# Mutating a minibinder against a BLUF domain-containing protein

The target is a BLUF domain-containing protein.

Target sequence: MSLFRIVYVSDAVGDAGVGLLPLIDIIGASDRNNRRDHVTGVLMRHDGRFFQAIEGARVDLDRLLGRLRADRRHTNIRILADLVIDQRLFPGWAMAQMDASPGLERLLSEGLDHPSASASADRIVSEASRSLAAVS

Starting binder sequence: MNKYTLEEIEEIFKELFGFEDFDLKVVNAIKEDDDRVLVVLRLRDKETGQIVLIAKSIAIEILEEYGIDFEELKKLIEER

Predicted complex (target, then binder):
Amino acid sequence: MSLFRIVYVSDAVGDAGVGLLPLIDIIGASDRNNRRDHVTGVLMRHDGRFFQAIEGARVDLDRLLGRLRADRRHTNIRILADLVIDQRLFPGWAMAQMDASPGLERLLSEGLDHPSASASADRIVSEASRSLAAVS
Amino acid sequence: MNKYTLEEIEEIFKELFGFEDFDLKVVNAIKEDDDRVLVVLRLRDKETGQIVLIAKSIAIEILEEYGIDFEELKKLIEER
Repeated sequence: MSLFRIVYVSDAVGDAGVGLLPLIDIIGASDRNNRRDHVTGVLMRHDGRFFQAIEGARVDLDRLLGRLRADRRHTNIRILADLVIDQRLFPGWAMAQMDASPGLERLLSEGLDHPSASASADRIVSEASRSLAAVS
Repeated sequence: MNKYTLEEIEEIFKELFGFEDFDLKVVNAIKEDDDRVLVVLRLRDKETGQIVLIAKSIAIEILEEYGIDFEELKKLIEER
């Protein structure tokens, strides 16, 4: 069965862009569904934007993306990558939210706009994977 | 009857989930199923300062073995 990774950026709406409570709610709400569907991933929030990478089977990711497009806490979802992968970068993480390191803040704020978006997304995903591997 | 402060429960969770190298705070607890609780944890890496927010599922039976009551845990989180 093929594995995929989808990476997107979106614009947070209202309080979803600033408070800890929205992040707690997102993590709590998504964890059971992602464990059930064998979806793994990482979420970052910075400067009024969400950045997310999700990994799993095509049907499960497409269904999750449909729910994400209906979620009123963000808008303007832009797909930065949709790749066939051999291995997960976030094994064991149904959904982890991480703060941006100083080196990633500029990429999250400015580097996700065309033409640099693909390269910036790759760097952010790689750095997040290394940081979460140290947590587990 | 709650035997622990929230901080003591957080130390138990460090050992239970293998996060001894982190500062750990329990920021939410939700009844997931009749026999499971989902805890939302905020972790800070003691060496790098990296902050991560995650969830962990735990059996109510295991909480009870440590003397931790789910409703009291919720109350302690709310009172912080």

Every structure and every effect on binding described here is computed, not measured.

## Step 1: leucine in place of Glu32

The binder's Glu32, on its first strand, forms a salt bridge with target Arg35. It also rests against target Arg32, with a backbone hydrogen bond between them, and lies near the like charge of target Asp31.

Leucine is predicted to be strongly deleterious, so the parent sequence stays. No reliable binding arrangement emerges, probably because leucine cannot pair with the positive charge on this target helix.

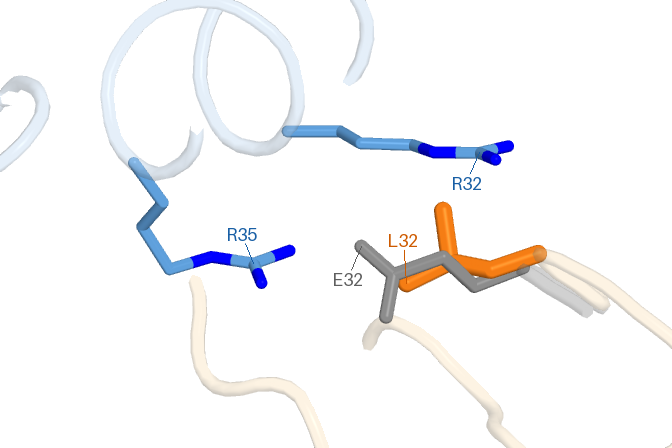
Leucine in place of Glu32, overlaid on the parent's pose, with the old side chain gray, the new one orange, and target Arg32 and Arg35 blue. These views use one predicted model apiece and draw its polar contacts as dashes; a bond that most other predictions lack is treated as absent in the text.

## Step 2: phenylalanine in place of Val27, glutamate in place of Ile30

On the binder's first strand, Val27 contacts target Ile24, while Ile30 only grazes target Gly28.

The pair ranks better, and both mutations enter the parent sequence. Phe27 reaches target Leu20 as well as Ile24, and Glu30 forms a salt bridge with target Arg32. Wider hydrophobic coverage, charge pairing or both could explain the gain.

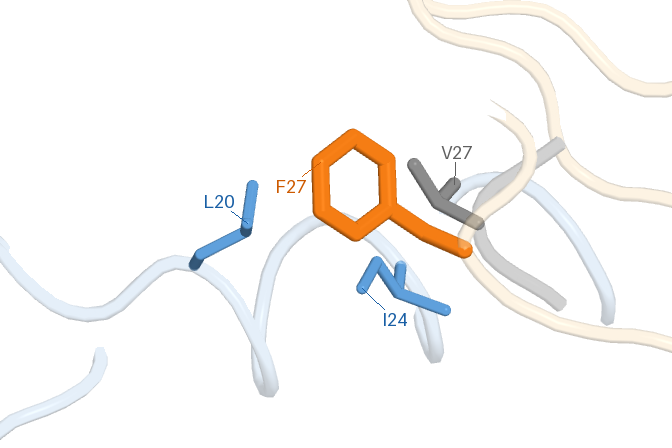
Phenylalanine in place of Val27, with target Leu20 and Ile24.

## Step 3: glutamate in place of Ala55

Ala55, on the binder's third strand, sits against target Asp31.

This variant ranks far worse and is dropped. Its placement on the target is uncertain. Glutamate likely crowds the site while bringing two negative charges together.

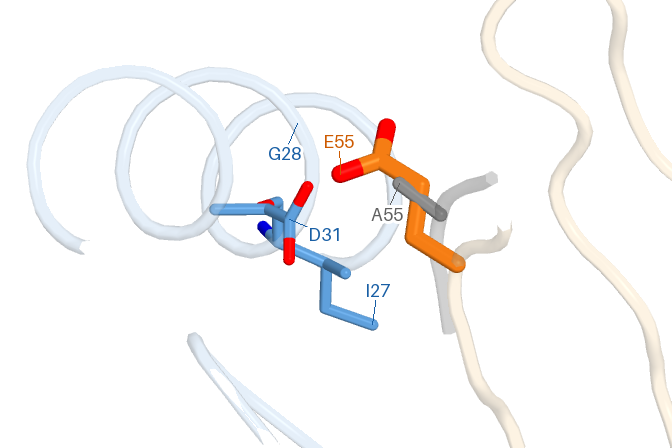
Glutamate in place of Ala55, with target Ile27, Gly28 and Asp31.

## Step 4: methionine in place of Leu53

Also on the binder's third strand, Leu53 nestles among target Leu23, Ile24 and Ile27, and its backbone hydrogen-bonds to that of target Gln97.

The mutation is predicted to be neutral, and leucine stays. Methionine keeps the backbone bond and touches target Leu20 and Ile27, apparently trading one set of hydrophobic contacts for a comparable one.

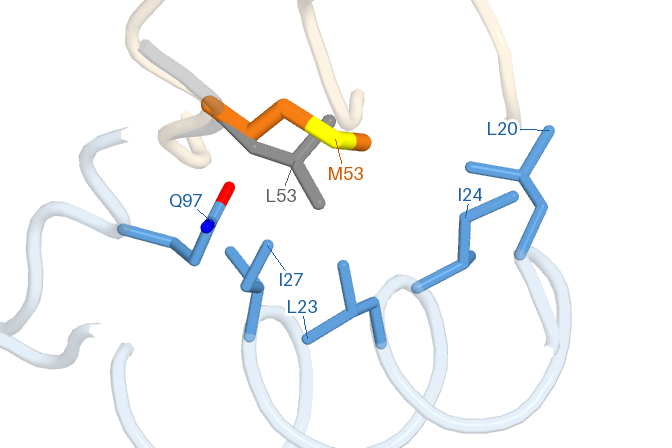
Methionine in place of Leu53, with target Leu20, Leu23, Ile24, Ile27 and Gln97.

## Step 5: isoleucine in place of both Asn28 and Gln50

The binder's first-strand Asn28 touches target Ile24, and its third-strand Gln50 hydrogen-bonds to the backbone of target Asp99.

Together the mutations rank worse, and neither is kept. Ile28 still touches target Ile24, but Ile50 exchanges the hydrogen bond for contact with target Ser131. Nearby, binder Ile51 stops packing against target Asp99, and binder Leu53 gives up target Ile27 for packing against Gln97. The lost bond is a plausible cause, though neither mutation is tested alone.

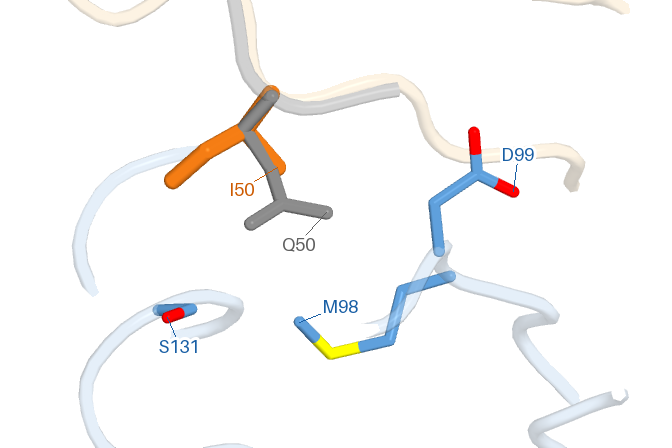
Isoleucine in place of Gln50, with target Met98, Asp99 and Ser131.

## Step 6: phenylalanine in place of Leu43, glutamate in place of Gln50

Leu43, on the binder's second strand, just brushes target Val135. Binder Gln50 bonds to the backbone of target Asp99.

The combination is predicted to be highly deleterious and is discarded. It yields no dependable model of the complex. Glutamate may be repelled by Asp99 and lacks glutamine's hydrogen-bond donor, but the bulk of phenylalanine could also be responsible.

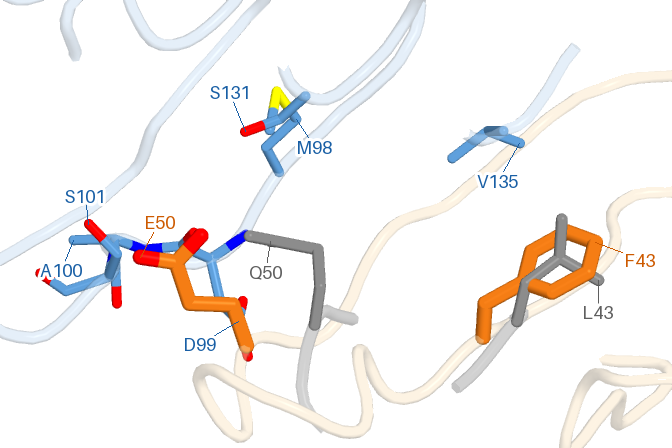
Phenylalanine in place of Leu43 and glutamate in place of Gln50, overlaid on the parent's pose, with target Asp99, Ser131 and Val135.

## Step 7: arginine in place of Ala55

This mutation puts a positive charge where the binder's Ala55 meets target Asp31.

Arginine ranks far worse, leaving the parent sequence unchanged. The binder finds no convincing position on the target. Since both charges fare badly here, size is the likelier shared problem.

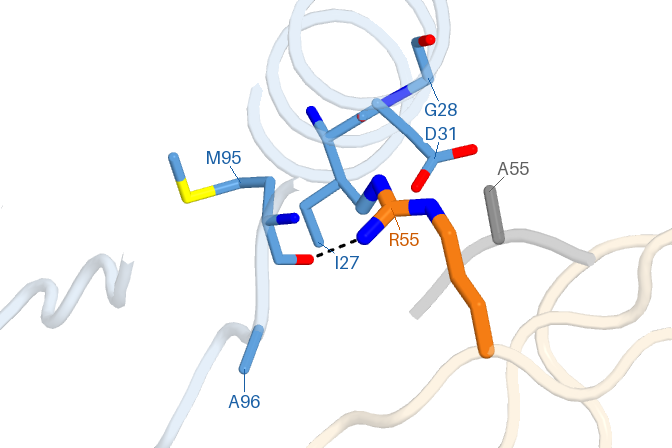
Arginine in place of Ala55, with target Ile27, Asp31, Met95 and Ala96.

## Step 8: glutamate in place of Ile51

Ile51, on the binder's third strand, lies against target Asp99, and their backbones share a hydrogen bond.

The predicted effect is strongly deleterious, so isoleucine remains. Glu51 makes no lasting contact with the target. Repulsion from Asp99 may undo the backbone pairing, and glutamate also favors a strand less than isoleucine does.

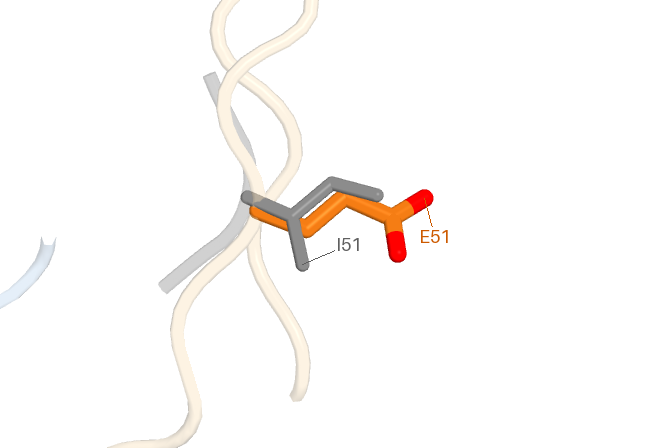
Glutamate in place of Ile51, with the parent binder overlaid on the variant's pose and no target residue close enough to draw.

## Step 9: proline in place of Leu53

Binder Leu53 contacts target Leu23, Ile24 and Ile27 and pairs with the backbone of target Gln97.

Proline ranks far worse and is rejected. The binder docks differently, with Pro53 against target Asp31. Unlike the tolerated methionine, proline has no backbone NH and distorts strands, so it probably disrupts both pairing and packing.

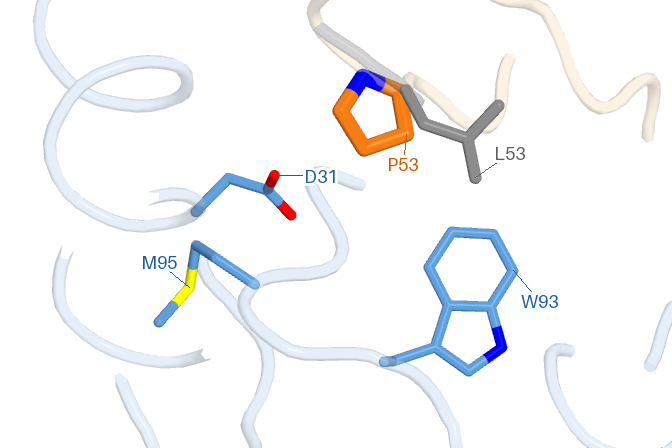
Proline in place of Leu53, with the parent binder overlaid on the variant's pose, beside target Asp31, Trp93 and Met95.

## Step 10: glutamine in place of Leu38

In the parent sequence, second-strand Leu38 rests on target Gly28 and Arg32.

Glutamine is predicted to be beneficial and is carried forward. It keeps both contacts and adds hydrogen bonds to target Asp31, Arg32 and the backbone of Gly28. Its amide can both donate and accept hydrogen bonds, which likely suits this polar stretch of helix.

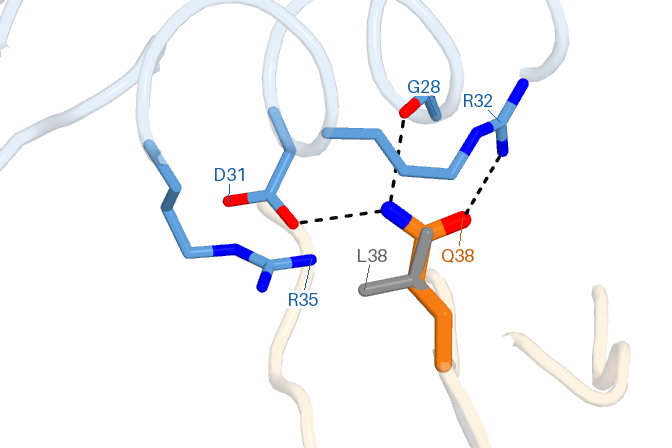
Glutamine in place of Leu38, with target Gly28, Asp31, Arg32 and Arg35.

## Step 11: glutamate in place of Ile51, with Gln38 present

In the updated parent sequence, Ile51 still touches target Asp99 and pairs with its backbone.

Again glutamate ranks far worse and is set aside. This time the binder cannot be placed reliably, suggesting that the new bonds at Gln38 do not make up for disturbing this strand.

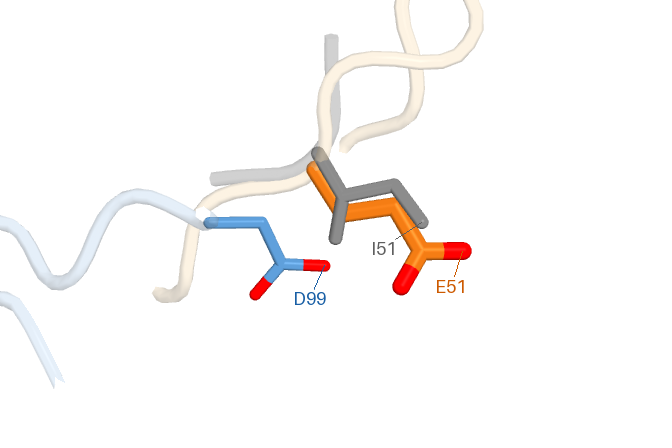
Glutamate in place of Ile51, overlaid on the parent's pose, with target Asp99.

## Step 12: tyrosine in place of Phe70

Phe70, on the binder's third helix, has no persistent contact with the target.

The variant ranks about the same and is not adopted. Tyr70 likewise stays out of the interface. The salt bridge from binder Glu30 to target Arg32 disappears, hinting that it matters little in this parent sequence.

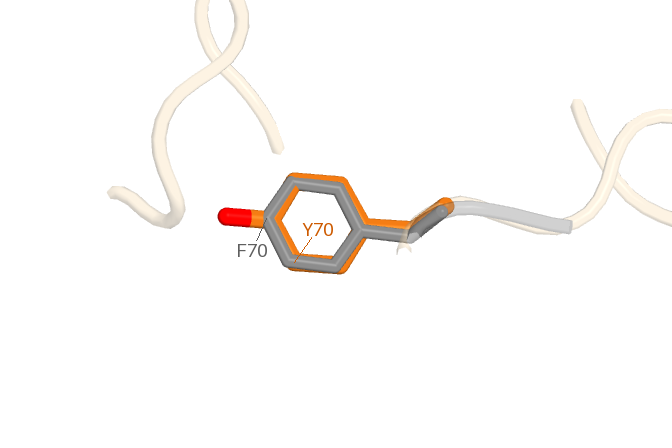
Tyrosine in place of Phe70, with no target residue near enough to show.

## Step 13: arginine in place of Glu32

Binder Glu32 still pairs with target Arg35 and lies near target Asp31.

Reversing the charge is predicted to be severely deleterious, and glutamate stays. The new arginine only skims target Arg32, and binder Gln38 loses its packing against that residue. Replacing a salt bridge with repulsion presumably outweighs any attraction to Asp31.

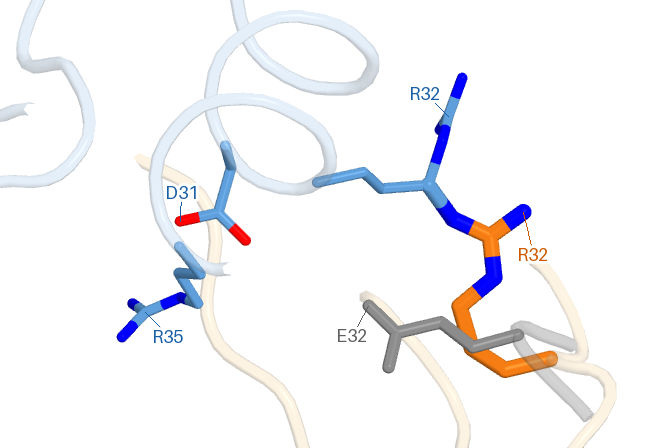
Arginine in place of Glu32, with target Asp31, Arg32 and Arg35.

## Step 14: methionine in place of Ala55

Here a flexible, uncharged side chain replaces the binder's Ala55 against target Asp31.

The result ranks far worse, so alanine is retained. Met55 touches target Ile27, Gly28 and Asp31, and binder Val52 gains target Met98. However, binder Gln38 loses its bond to the target Gly28 backbone, binder Glu30 loses its salt bridge, and binder Glu32 no longer lies near Asp31. Extra bulk seems to push the neighboring strands out of position.

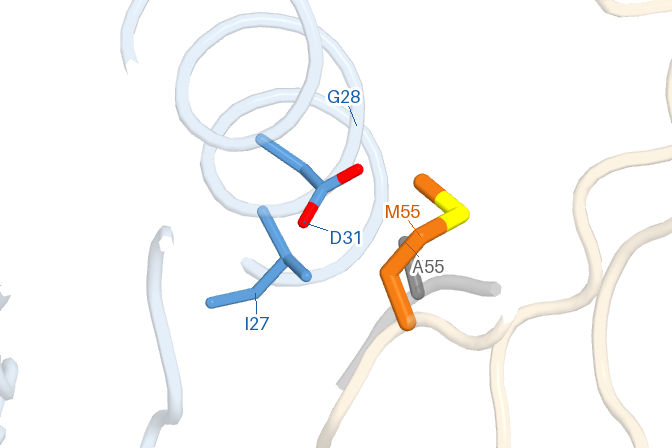
Methionine in place of Ala55, with target Ile27, Gly28 and Asp31.

## Step 15: tryptophan in place of Glu32

A large aromatic replaces the binder glutamate that pairs with target Arg35 near target Asp31.

Tryptophan ranks worse and is not kept. It leans on target Arg32, but the salt bridge is gone, as is binder Gln38's packing against that arginine. The ring's contact may partly offset the lost charge, making the penalty smaller than for leucine or arginine.

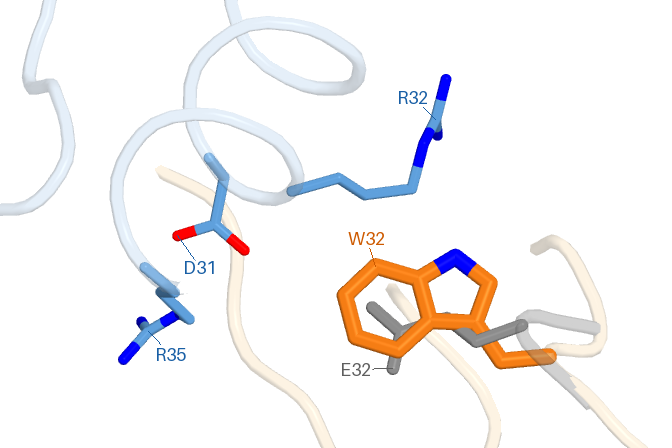
Tryptophan in place of Glu32, with target Asp31, Arg32 and Arg35.

## Step 16: leucine in place of Val52

Val52, on the binder's third strand, contacts target Leu132.

Leucine ranks better and joins the parent sequence. It keeps that contact and also reaches target Met98 and Val135. The longer side chain probably fills this hydrophobic patch more completely.

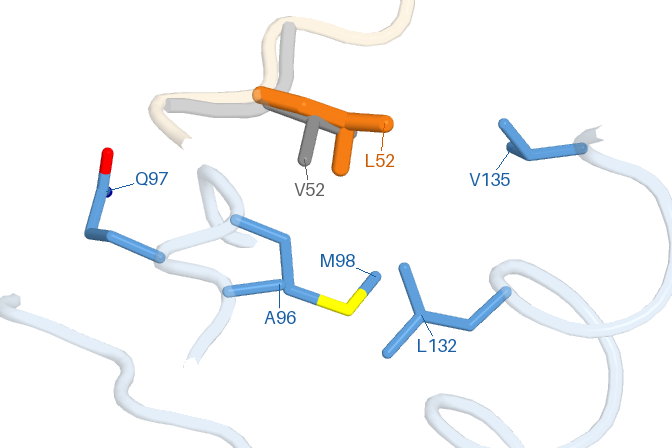
Leucine in place of Val52, with target Met98, Leu132 and Val135.

## Step 17: histidine in place of Gly18, phenylalanine in place of Gln50

Gly18, in a binder loop, hydrogen-bonds through its backbone to target Ser136. Binder Gln50 bonds to the backbone of target Asp99.

This pair is predicted to be strongly deleterious and is dropped. The binder adopts another orientation, with His18 grazing target Arg32 and Phe50 against target Arg35, His38, Thr40, Gly92 and Ala94. Losing the original hydrogen bonds may be the cause, but neither mutation can be singled out.

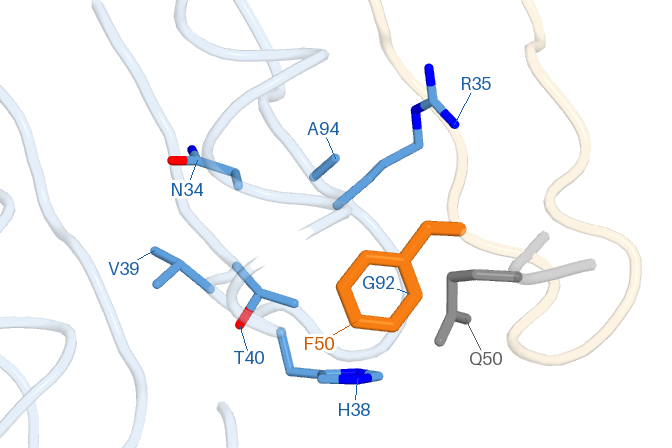
Phenylalanine in place of Gln50, with the parent binder overlaid on the variant's pose, beside target Arg35, His38, Thr40, Gly92 and Ala94.

## The resulting design

The best design carries Phe27, Glu30, Gln38 and Leu52. It ranks far better than the start, and its interface is predicted with confidence.

Final binder sequence: MNKYTLEEIEEIFKELFGFEDFDLKVFNAEKEDDDRVQVVLRLRDKETGQILLIAKSIAIEILEEYGIDFEELKKLIEER

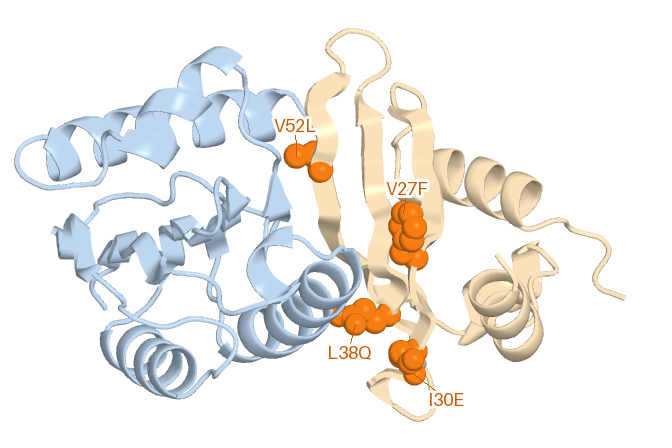
The final complex, with the target pale blue, the binder pale orange and the mutated side chains as orange spheres.

## What this target wants from a binder

The predictions favor an intact third strand, with binder Ile51 and Leu53 paired to the backbones of target Asp99 and Gln97. Hydrophobic side chains surround this pairing. Binder Phe27, Val40 and Leu53 cover the target helix around Ile24, with methionine tolerated at position 53. Binder Leu52 meets target Met98, Leu132 and Val135, while the unmutated Phe22 and Ile54 contact target Val135 and Trp93, respectively.

The polar part of that helix is best matched by glutamine at binder position 38 and by glutamate at 32, facing target Arg35. Binder Glu30 is of uncertain value, since its salt bridge is absent from the final model.

The predictions disfavor enlarging the binder's Ala55, removing the negative charge at 32, and placing glutamate at 51 or proline at 53. They also lean toward keeping Gln50, although it is only ever replaced alongside another mutation. Added contacts appear to help when the existing hydrogen bonds and binding orientation survive.